A minibinder for a bacterial Bro-N domain-containing protein

The binder covers a mostly helical surface of a bacterial Bro-N domain-containing protein, where leucine, valine and isoleucine side chains lie among polar and charged ones beside a short loop. Every structure and binding outcome here comes from computation rather than experiment.

Target sequence: MTNNIFEQIKKINEYGQEYWSARDLCKLLGYTEYGKFLPAIERAKESCKNSGQNIDDHFAGVSDMVKIGSGAERTVEDYSLSRYACYLIAQNGDPRKEEIALAQTYFVIQTRKQEVQQQL

Starting minibinder, 69 residues: MSASARLLPRLIRRMRRASRRAGGDVAQFNRVLFKIFKEGRALDDADFDRLEAEYERLFAEVLERRARQ

Co-folded model of the target and the binder:
């Protein structure tokens, strides 16, 4: 069994870079609607900017295509989130929620192991 | 003795206290652990690994206490 649910939803792009879908993270953090998650993303972008990091390196807006029952394609908006972006999103969340508290601890450990924080 | 060597024992003691106080409350335990790991970023890599190992051990105990409730 995978020991961490946030690791389970991690994706690797064609360049070998890890990322997380904002819509997938939203579900694991216990948000019932993606619209309710968007303000948390915006707060994390502000934290990223204030730390001197490039927002687009960490919060890459993407448009995914999905097929509906007729075979037609519909676009949905999402983000490809870096590890640091996930950390900031979790940090700005309400840790009274178990999912947020778990995410905060997971991502603070993972970002320290990646040593991204030491570069600042 | 390095600053990391003095810091690690203090953080482990706080972590063990947090585990006892939380009982089976996963959210409460991890809220304290987040603060502990933020401070623990100052540890060298070996001591950070030791801190993480203790977290994993104590978290398993919290989950076990939750399961008995």
């Amino acid at each position: 069994m995978t020991n961490n649910i946030f690791e389970q939803i991690k994706k690797i792009n064609e360049y070998g870079q890890e990322y997380w879908s904002a819509r997938d993270l939203c579900k694991l953090l216990g948000y019932t609607e993606y619209g309710k998650f968007l303000p948390a993303i915006e707060r994390a972008k502000e934290s990223c900017k204030n730390s001197g990091q490039n927002i687009d390196d960490h919060f890459a807006g993407v448009s995914d295509m999905v097929k509906i029952g007729s075979g037609a394609e519909r676009t949905v908006e999402d983000y490809s989130l870096s590890r640091y972006a996930c950390y900031l999103i979790a940090q700005n969340g309400d840790p009274r929620k178990e999912e947020i508290a778990l995410a905060q601890t997971y991502f603070v450990i993972q970002t320290r192991k990646q040593e991204v924080q030491q570069q600042l | 003795m390095s600053a990391s060597a003095r810091l690690l024992p203090r953080l482990i003691r706080r972590m063990r206290r947090a585990s006892r106080r939380a009982g089976g409350d996963v959210a409460q335990f991890n809220r304290v652990l987040f603060k502990i790991f933020k401070e623990g970023r100052a540890l060298d890599d070996a001591d950070f690994d030791r801190l993480e190992a203790e977290y994993e051990r104590l978290f398993a105990e919290v989950l076990e206490r939750r399961a008995r409730q």

All replacements are in the binder. Each mutant is made from and compared with the running best, initially the starting design.

Do p.Ala27Val and p.Leu43Met render the binder less effective? Yes, far less effective, by prediction. In helix 2, Val27 keeps alanine's contact with target Glu98 and adds Arg96, while loop residue Met43 retains the backbone hydrogen bond to target Arg112. Binder Arg31 loses its hydrogen bond to the target's Pro95 backbone, which may contribute, but neither replacement can be blamed alone.

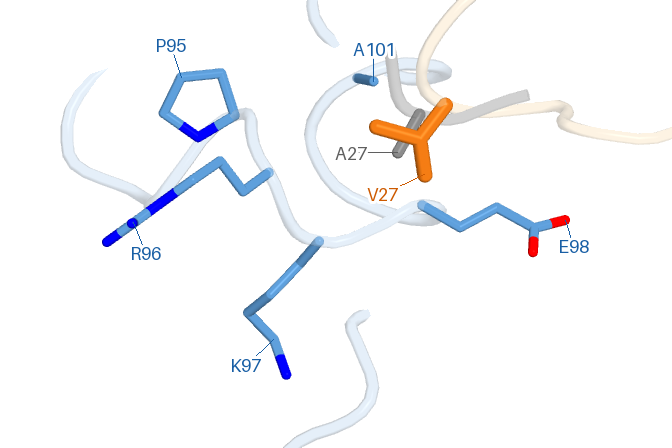
The p.Ala27Val site, with the old side chain gray, the new one orange and target residues, including Arg96 and Glu98, blue. In every panel, a dashed line is a polar contact in that particular model; the description keeps to bonds found in a majority of the models.

Should I expect p.Arg31Ile, p.Leu43Phe and p.Tyr55Met to boost binding? No, expect a steep decline. The original residues hydrogen-bond to target Pro95 and Arg112 and, in the case of Tyr55 in helix 3, lie against target Thr105 and Ile109. The mutant cannot be placed reliably, so its contacts offer no explanation.

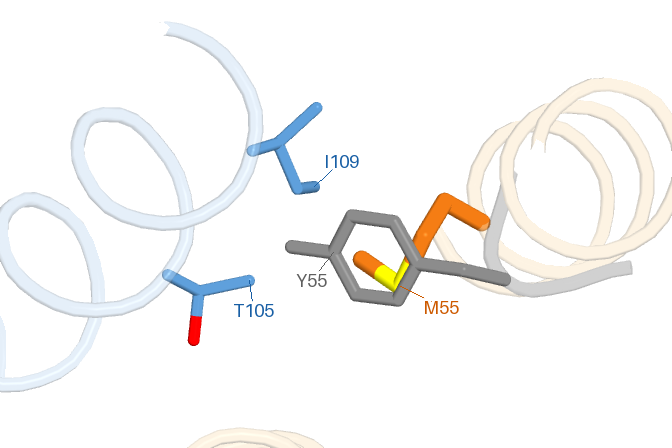
The p.Tyr55Met replacement laid onto the earlier pose, beside target Thr105 and Ile109.

Good or bad for binding: p.Arg31Leu? Bad, the prediction says. Leucine still touches Pro95 in the target's loop, but its hydrocarbon side chain cannot make arginine's hydrogen bond to that backbone. Keeping bulk while giving up the bond may be the cost.

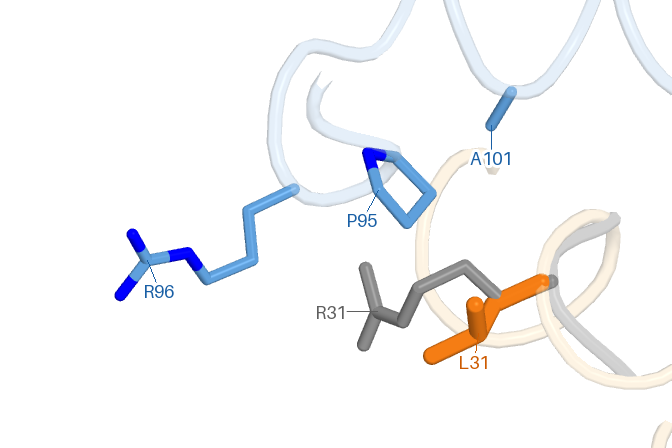
The p.Arg31Leu site with target Pro95, Arg96 and Ala101.

What's the likely effect of p.Arg41Leu with p.Arg66Val? A large predicted loss in binding. Binder Arg41 rests against target Arg112 and bonds to it through the backbone, while binder Arg66 forms a salt bridge with target Glu98. Valine cannot pair charges, though without a dependable pose the cause remains uncertain.

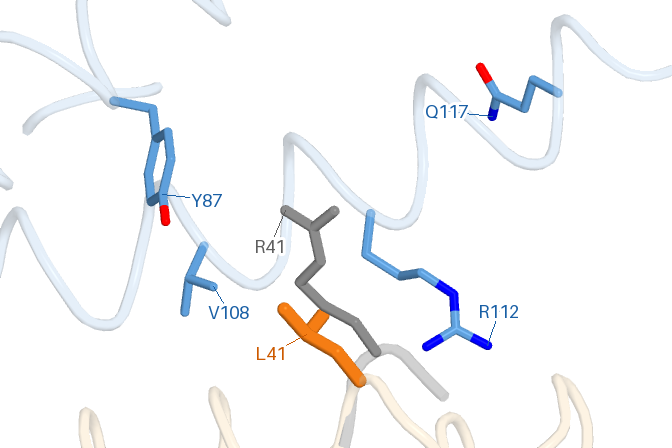
The p.Arg41Leu site with target Tyr87, Val108 and Arg112.

Consider p.Arg41Gln with p.Leu43Glu. Do they raise, lower or preserve binding? They lower predicted binding sharply. Both positions previously held target Arg112 through backbone hydrogen bonds. Now the binder sits differently, with Gln41 finding no consistent partner and Glu43 only grazing target Val116. This suggests that the end of helix 2 and the following loop help set the pose.

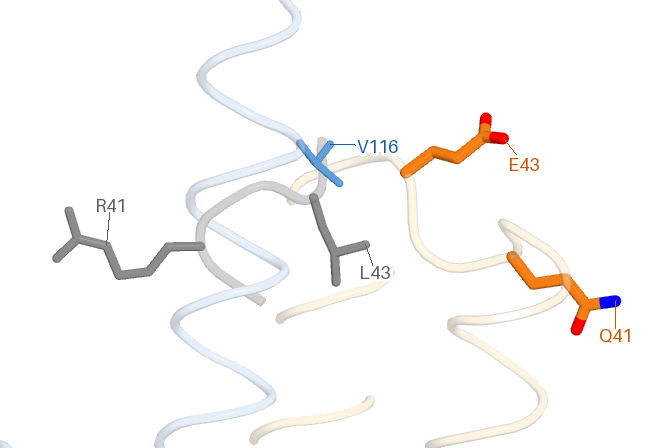
The p.Arg41Gln and p.Leu43Glu sites near target Val116, with the old binder laid onto the new pose.

Do p.Arg31Tyr and p.Glu52Tyr make the binder less effective? Yes, much weaker binding is predicted, with no trustworthy pose. Glu52 in helix 3 lies against target Ile109 and pairs with target Lys113. Neutral tyrosine cannot supply that salt bridge, but Arg31, which bonds to target Pro95, is replaced too, so the effects cannot be separated.

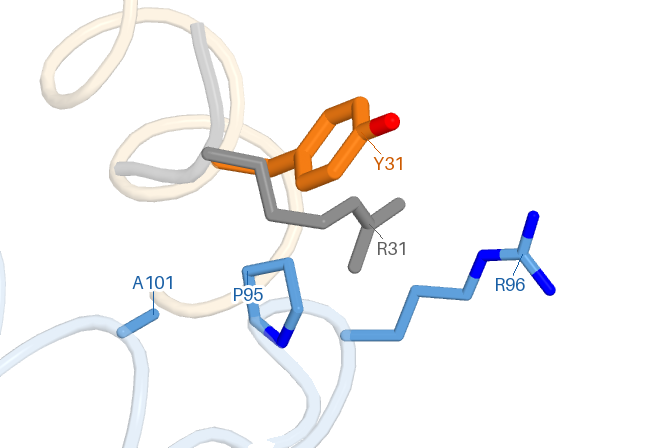
The p.Arg31Tyr site with target Pro95, Arg96 and Ala101.

Should I expect a boost from p.Arg31Trp and p.Phe59Arg? No, expect a large decline. Phe59 in helix 3 covers target Leu102, a nonpolar partner probably ill suited to arginine, and tryptophan may be too bulky beside target Pro95. Both ideas are tentative because the mutant's placement is unresolved.

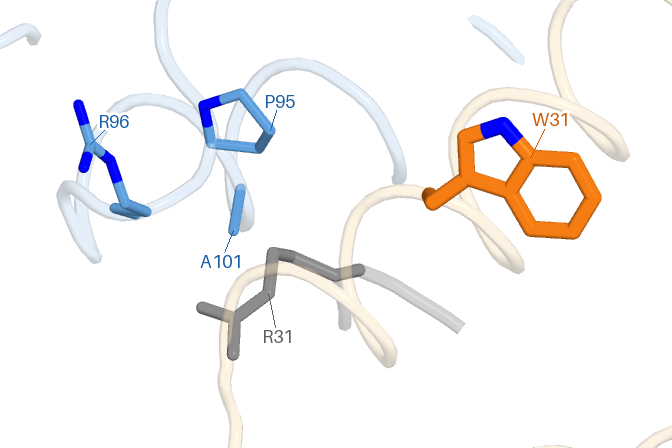
The p.Arg31Trp replacement laid onto the earlier pose, near target Pro95, Arg96 and Ala101.

Is p.Phe48Trp good or bad for binding? Very bad, as modelled. Either ring in helix 3 contacts target Ile109 and Arg112. However, binder Arg41 stops packing against Arg112, while binder Arg31 gains contact with target Arg96. The larger ring may shift its neighbours out of a close fit.

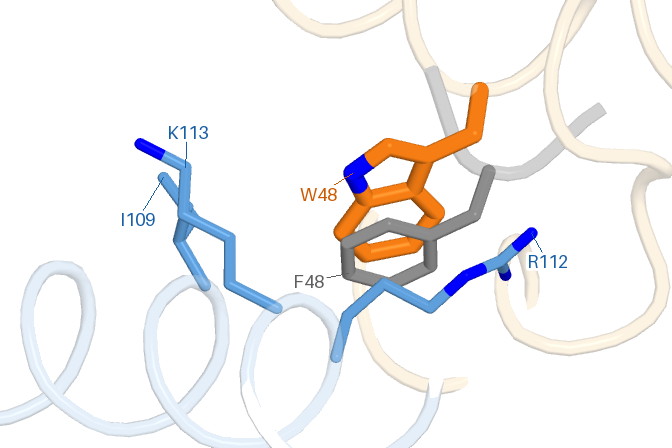
The p.Phe48Trp site with target Ile109, Arg112 and Lys113.

What's the likely effect of p.Phe34Tyr? No real change in predicted binding. Phe34 in helix 2 nestles among target Tyr87, Gln91, Gln104 and Val108. Tyrosine keeps the Gln104 and Val108 packing and hydrogen-bonds to Gln91, but loses Tyr87. Binder Asn30 also loses a hydrogen bond to target Thr105, and binder Phe37 leaves Val108. Gains and losses appear to cancel, and the starting design remains the running best.

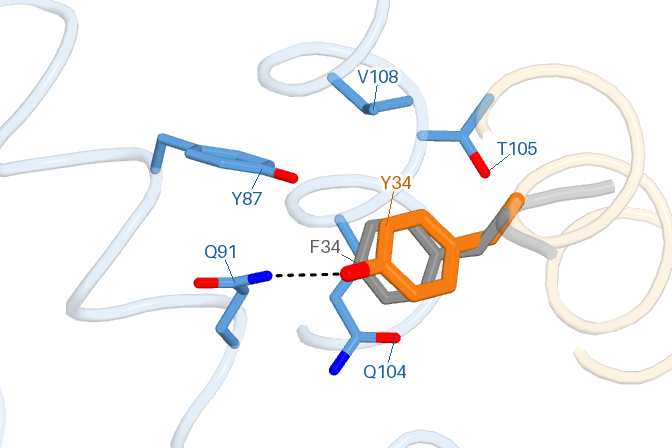
The p.Phe34Tyr site with target Tyr87, Gln91, Gln104 and Val108.

Consider p.Ala27Glu, p.Phe37Ile and p.Glu52Tyr. Does binding rise, fall or hold? It is predicted to fall steeply, and no reliable arrangement emerges. Glu27 might repel target Glu98, which alanine touched. Ile37 removes a ring from target Thr105, Val108 and Ile109, and Tyr52 lacks the charge that paired with target Lys113. Any of these could contribute.

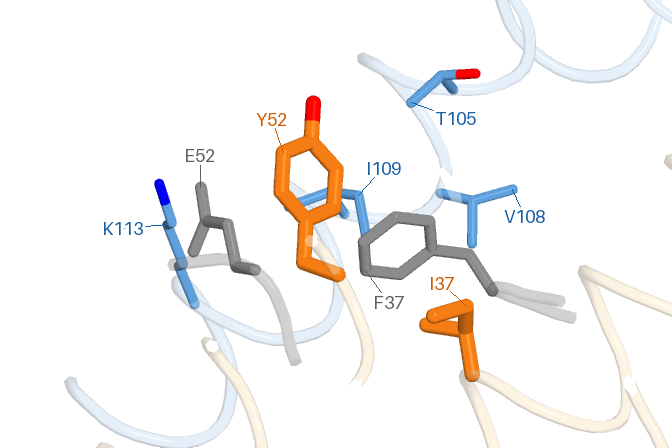
The p.Glu52Tyr and p.Phe37Ile sites with target Thr105, Val108, Ile109 and Lys113.

Do p.Glu52Tyr and p.Phe59Ile render the binder less effective? Yes, far less so in the prediction. Helix 3 gives up both the acid facing target Lys113 and the ring on target Leu102, and the new pose is uncertain. Tyr52 again accompanies a poor result, though never on its own.

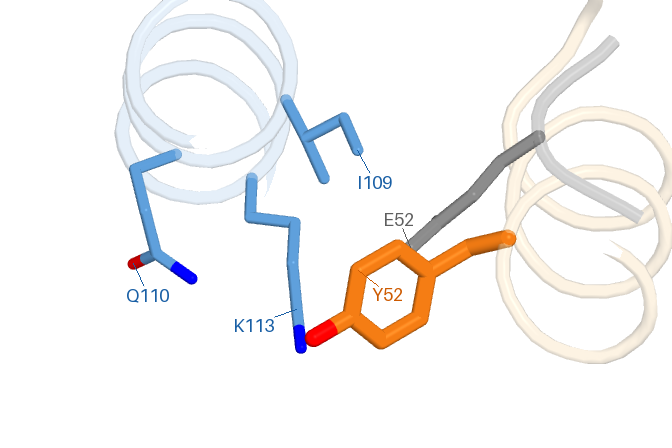
The p.Glu52Tyr site with target Ile109, Gln110 and Lys113.

Should I expect p.Arg31His, p.Phe34Ile and p.Arg41Val to boost binding? No, expect a severe drop. His31 touches target Pro95 without the hydrogen bond, while Val41 preserves the contacts with target Arg112. Ile34 keeps target Gln104 and gains Thr105, but no longer reaches Tyr87, Gln91 or Val108. A short branched chain may cover that patch poorly, although its effect is not isolated.

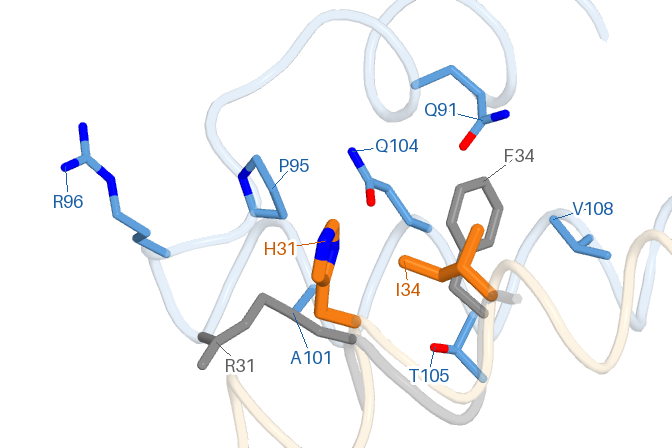
The p.Phe34Ile and p.Arg31His sites with target Gln91, Pro95, Gln104, Thr105 and Val108.

Good or bad for binding: p.Asn30Met, p.Arg31Asp and p.Leu33Ser, all in helix 2? Bad, as computed. Met30 keeps target Ala101 and adds packing against Leu102 and Thr105, but sacrifices asparagine's side-chain hydrogen bond to Thr105. Asp31 touches target Pro95 without bonding, Ser33 skims Thr105 as leucine did, and binder Val26 loses Leu102. The added packing apparently fails to repay the losses.

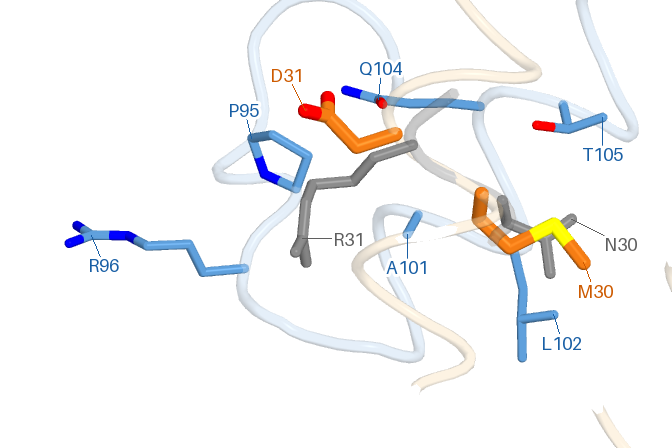
The p.Asn30Met and p.Arg31Asp sites with target Pro95, Ala101, Leu102 and Thr105.

What's the likely effect of p.Phe37Leu with p.Arg41Trp? A predicted gain in binding, making this mutant the running best. Leu37 covers target Thr105, Val108 and Ile109 as phenylalanine did. Trp41 keeps the contacts with target Arg112, spreads over Tyr87, Val108 and Thr111, and hydrogen-bonds to the Val108 backbone. Its broad ring and NH donor plausibly suit this partly polar patch, though credit belongs to the pair. Elsewhere, binder Asn30 trades its backbone bond to Thr105 for packing, and binder Arg31 and Lys38 reach target Arg96 and Val108, respectively.

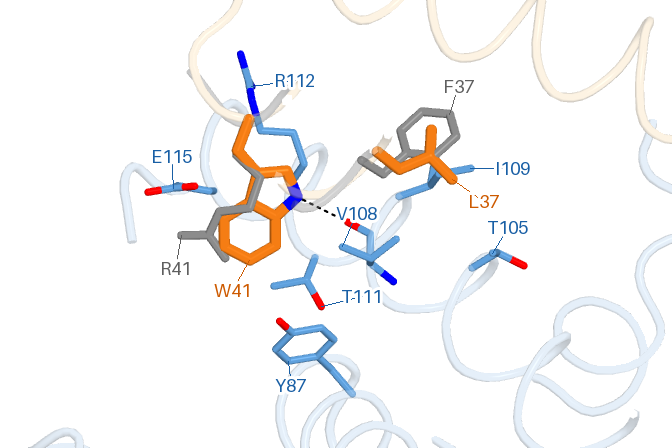
The p.Arg41Trp and p.Phe37Leu sites with target Tyr87, Thr105, Val108, Ile109, Thr111 and Arg112.

Consider p.Tyr55Leu. Does it raise, lower or preserve binding? It greatly lowers modelled binding and leaves the pose in doubt. In the running best, Tyr55 lies against target Thr105 and Ile109 and hydrogen-bonds to Thr105. Leucine has neither ring nor hydroxyl, so lost reach, lost bonding or both probably matter.

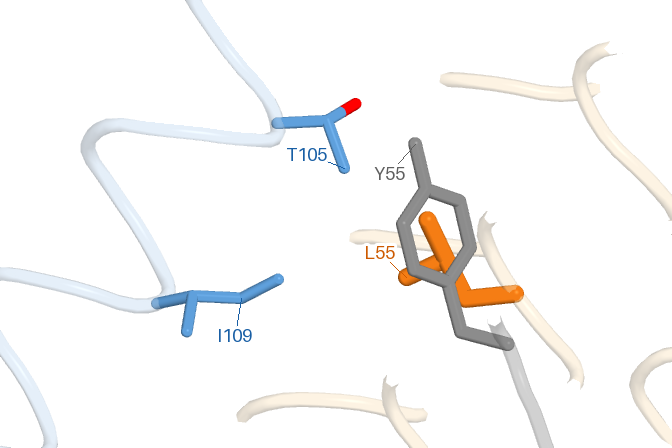
The p.Tyr55Leu site with target Thr105 and Ile109.

Does p.Arg31Ala render the binder less effective? No, it is predicted to be more effective, and the replacement is carried forward. By this stage Arg31 touches target Pro95 and Arg96 without its earlier hydrogen bond, and alanine keeps only Pro95. The contacts do not explain the gain. Perhaps a long, flexible chain offers little once that bond is absent, whereas the earlier leucine replaced an arginine that still made it.

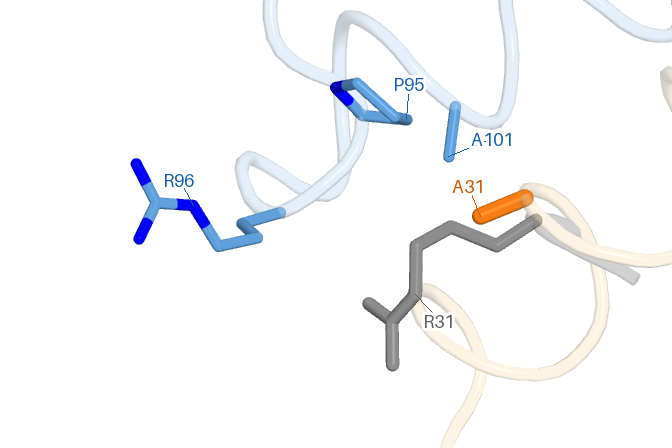
The p.Arg31Ala site with target Pro95, Arg96 and Ala101.

Should I expect p.Arg21Glu, p.Gly24Asp and p.Leu33Ala to boost binding? Yes, a boost is predicted, and this becomes the running best. Position 21 in helix 1 and position 24 in the next loop make no lasting target contact before or after. Ala33, like leucine, only brushes target Thr105, and binder Lys38 stops packing against target Tyr87. These contacts leave the gain unexplained, although a less positive charge or altered packing within the binder might contribute.

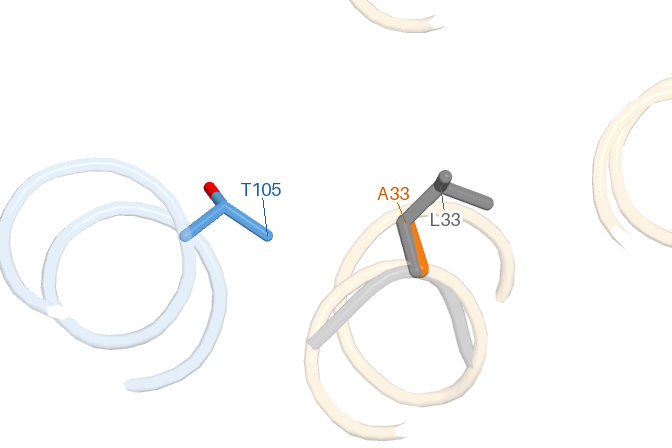
The p.Leu33Ala site with target Thr105.

That last mutant is the overall best, combining p.Arg21Glu, p.Gly24Asp, p.Arg31Ala, p.Leu33Ala, p.Phe37Leu and p.Arg41Trp. It is predicted to bind far better than the starting design, with a confidently modelled interface.

Final sequence: MSASARLLPRLIRRMRRASREAGDDVAQFNAVAFKILKEGWALDDADFDRLEAEYERLFAEVLERRARQ

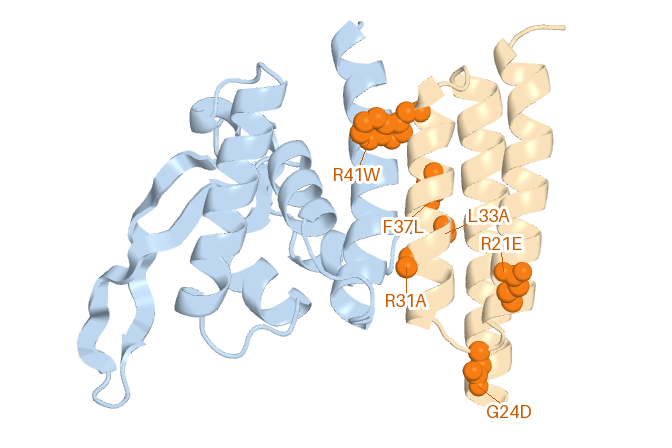
The final complex, with the target pale blue, the binder pale orange and side chains that differ from the start shown as orange spheres.

On this target, the predictions favor nonpolar cover for Thr105, Val108 and Ile109, supplied by binder Phe34, Leu37, Trp41, Phe48 and Tyr55. They favor an aromatic ring at 34, where tyrosine serves about equally well, leucine at 37 together with tryptophan at 41, phenylalanine over tryptophan at 48, and tyrosine over leucine at 55. Nearby, binder Phe59 covers target Leu102, and a small Ala31 suits target Pro95 once Leu37 and Trp41 are present.

Polar partners complete the favored interface. Binder Asn30 and Tyr55 hydrogen-bond to target Thr105, binder Lys38 to target Tyr87 and Gln91, and the binder backbone at 41 and 43 to target Arg112. Binder Asp45, Glu52 and Arg66 form salt bridges with target Arg112, Lys113 and Glu98, respectively. The predictions argue most directly against Trp48, Leu55 and, in the starting design, Leu31. They also discourage removing the charge at 52 or 66, losing the ring at 34 or 59, or replacing Leu43, although that evidence comes only from combined replacements.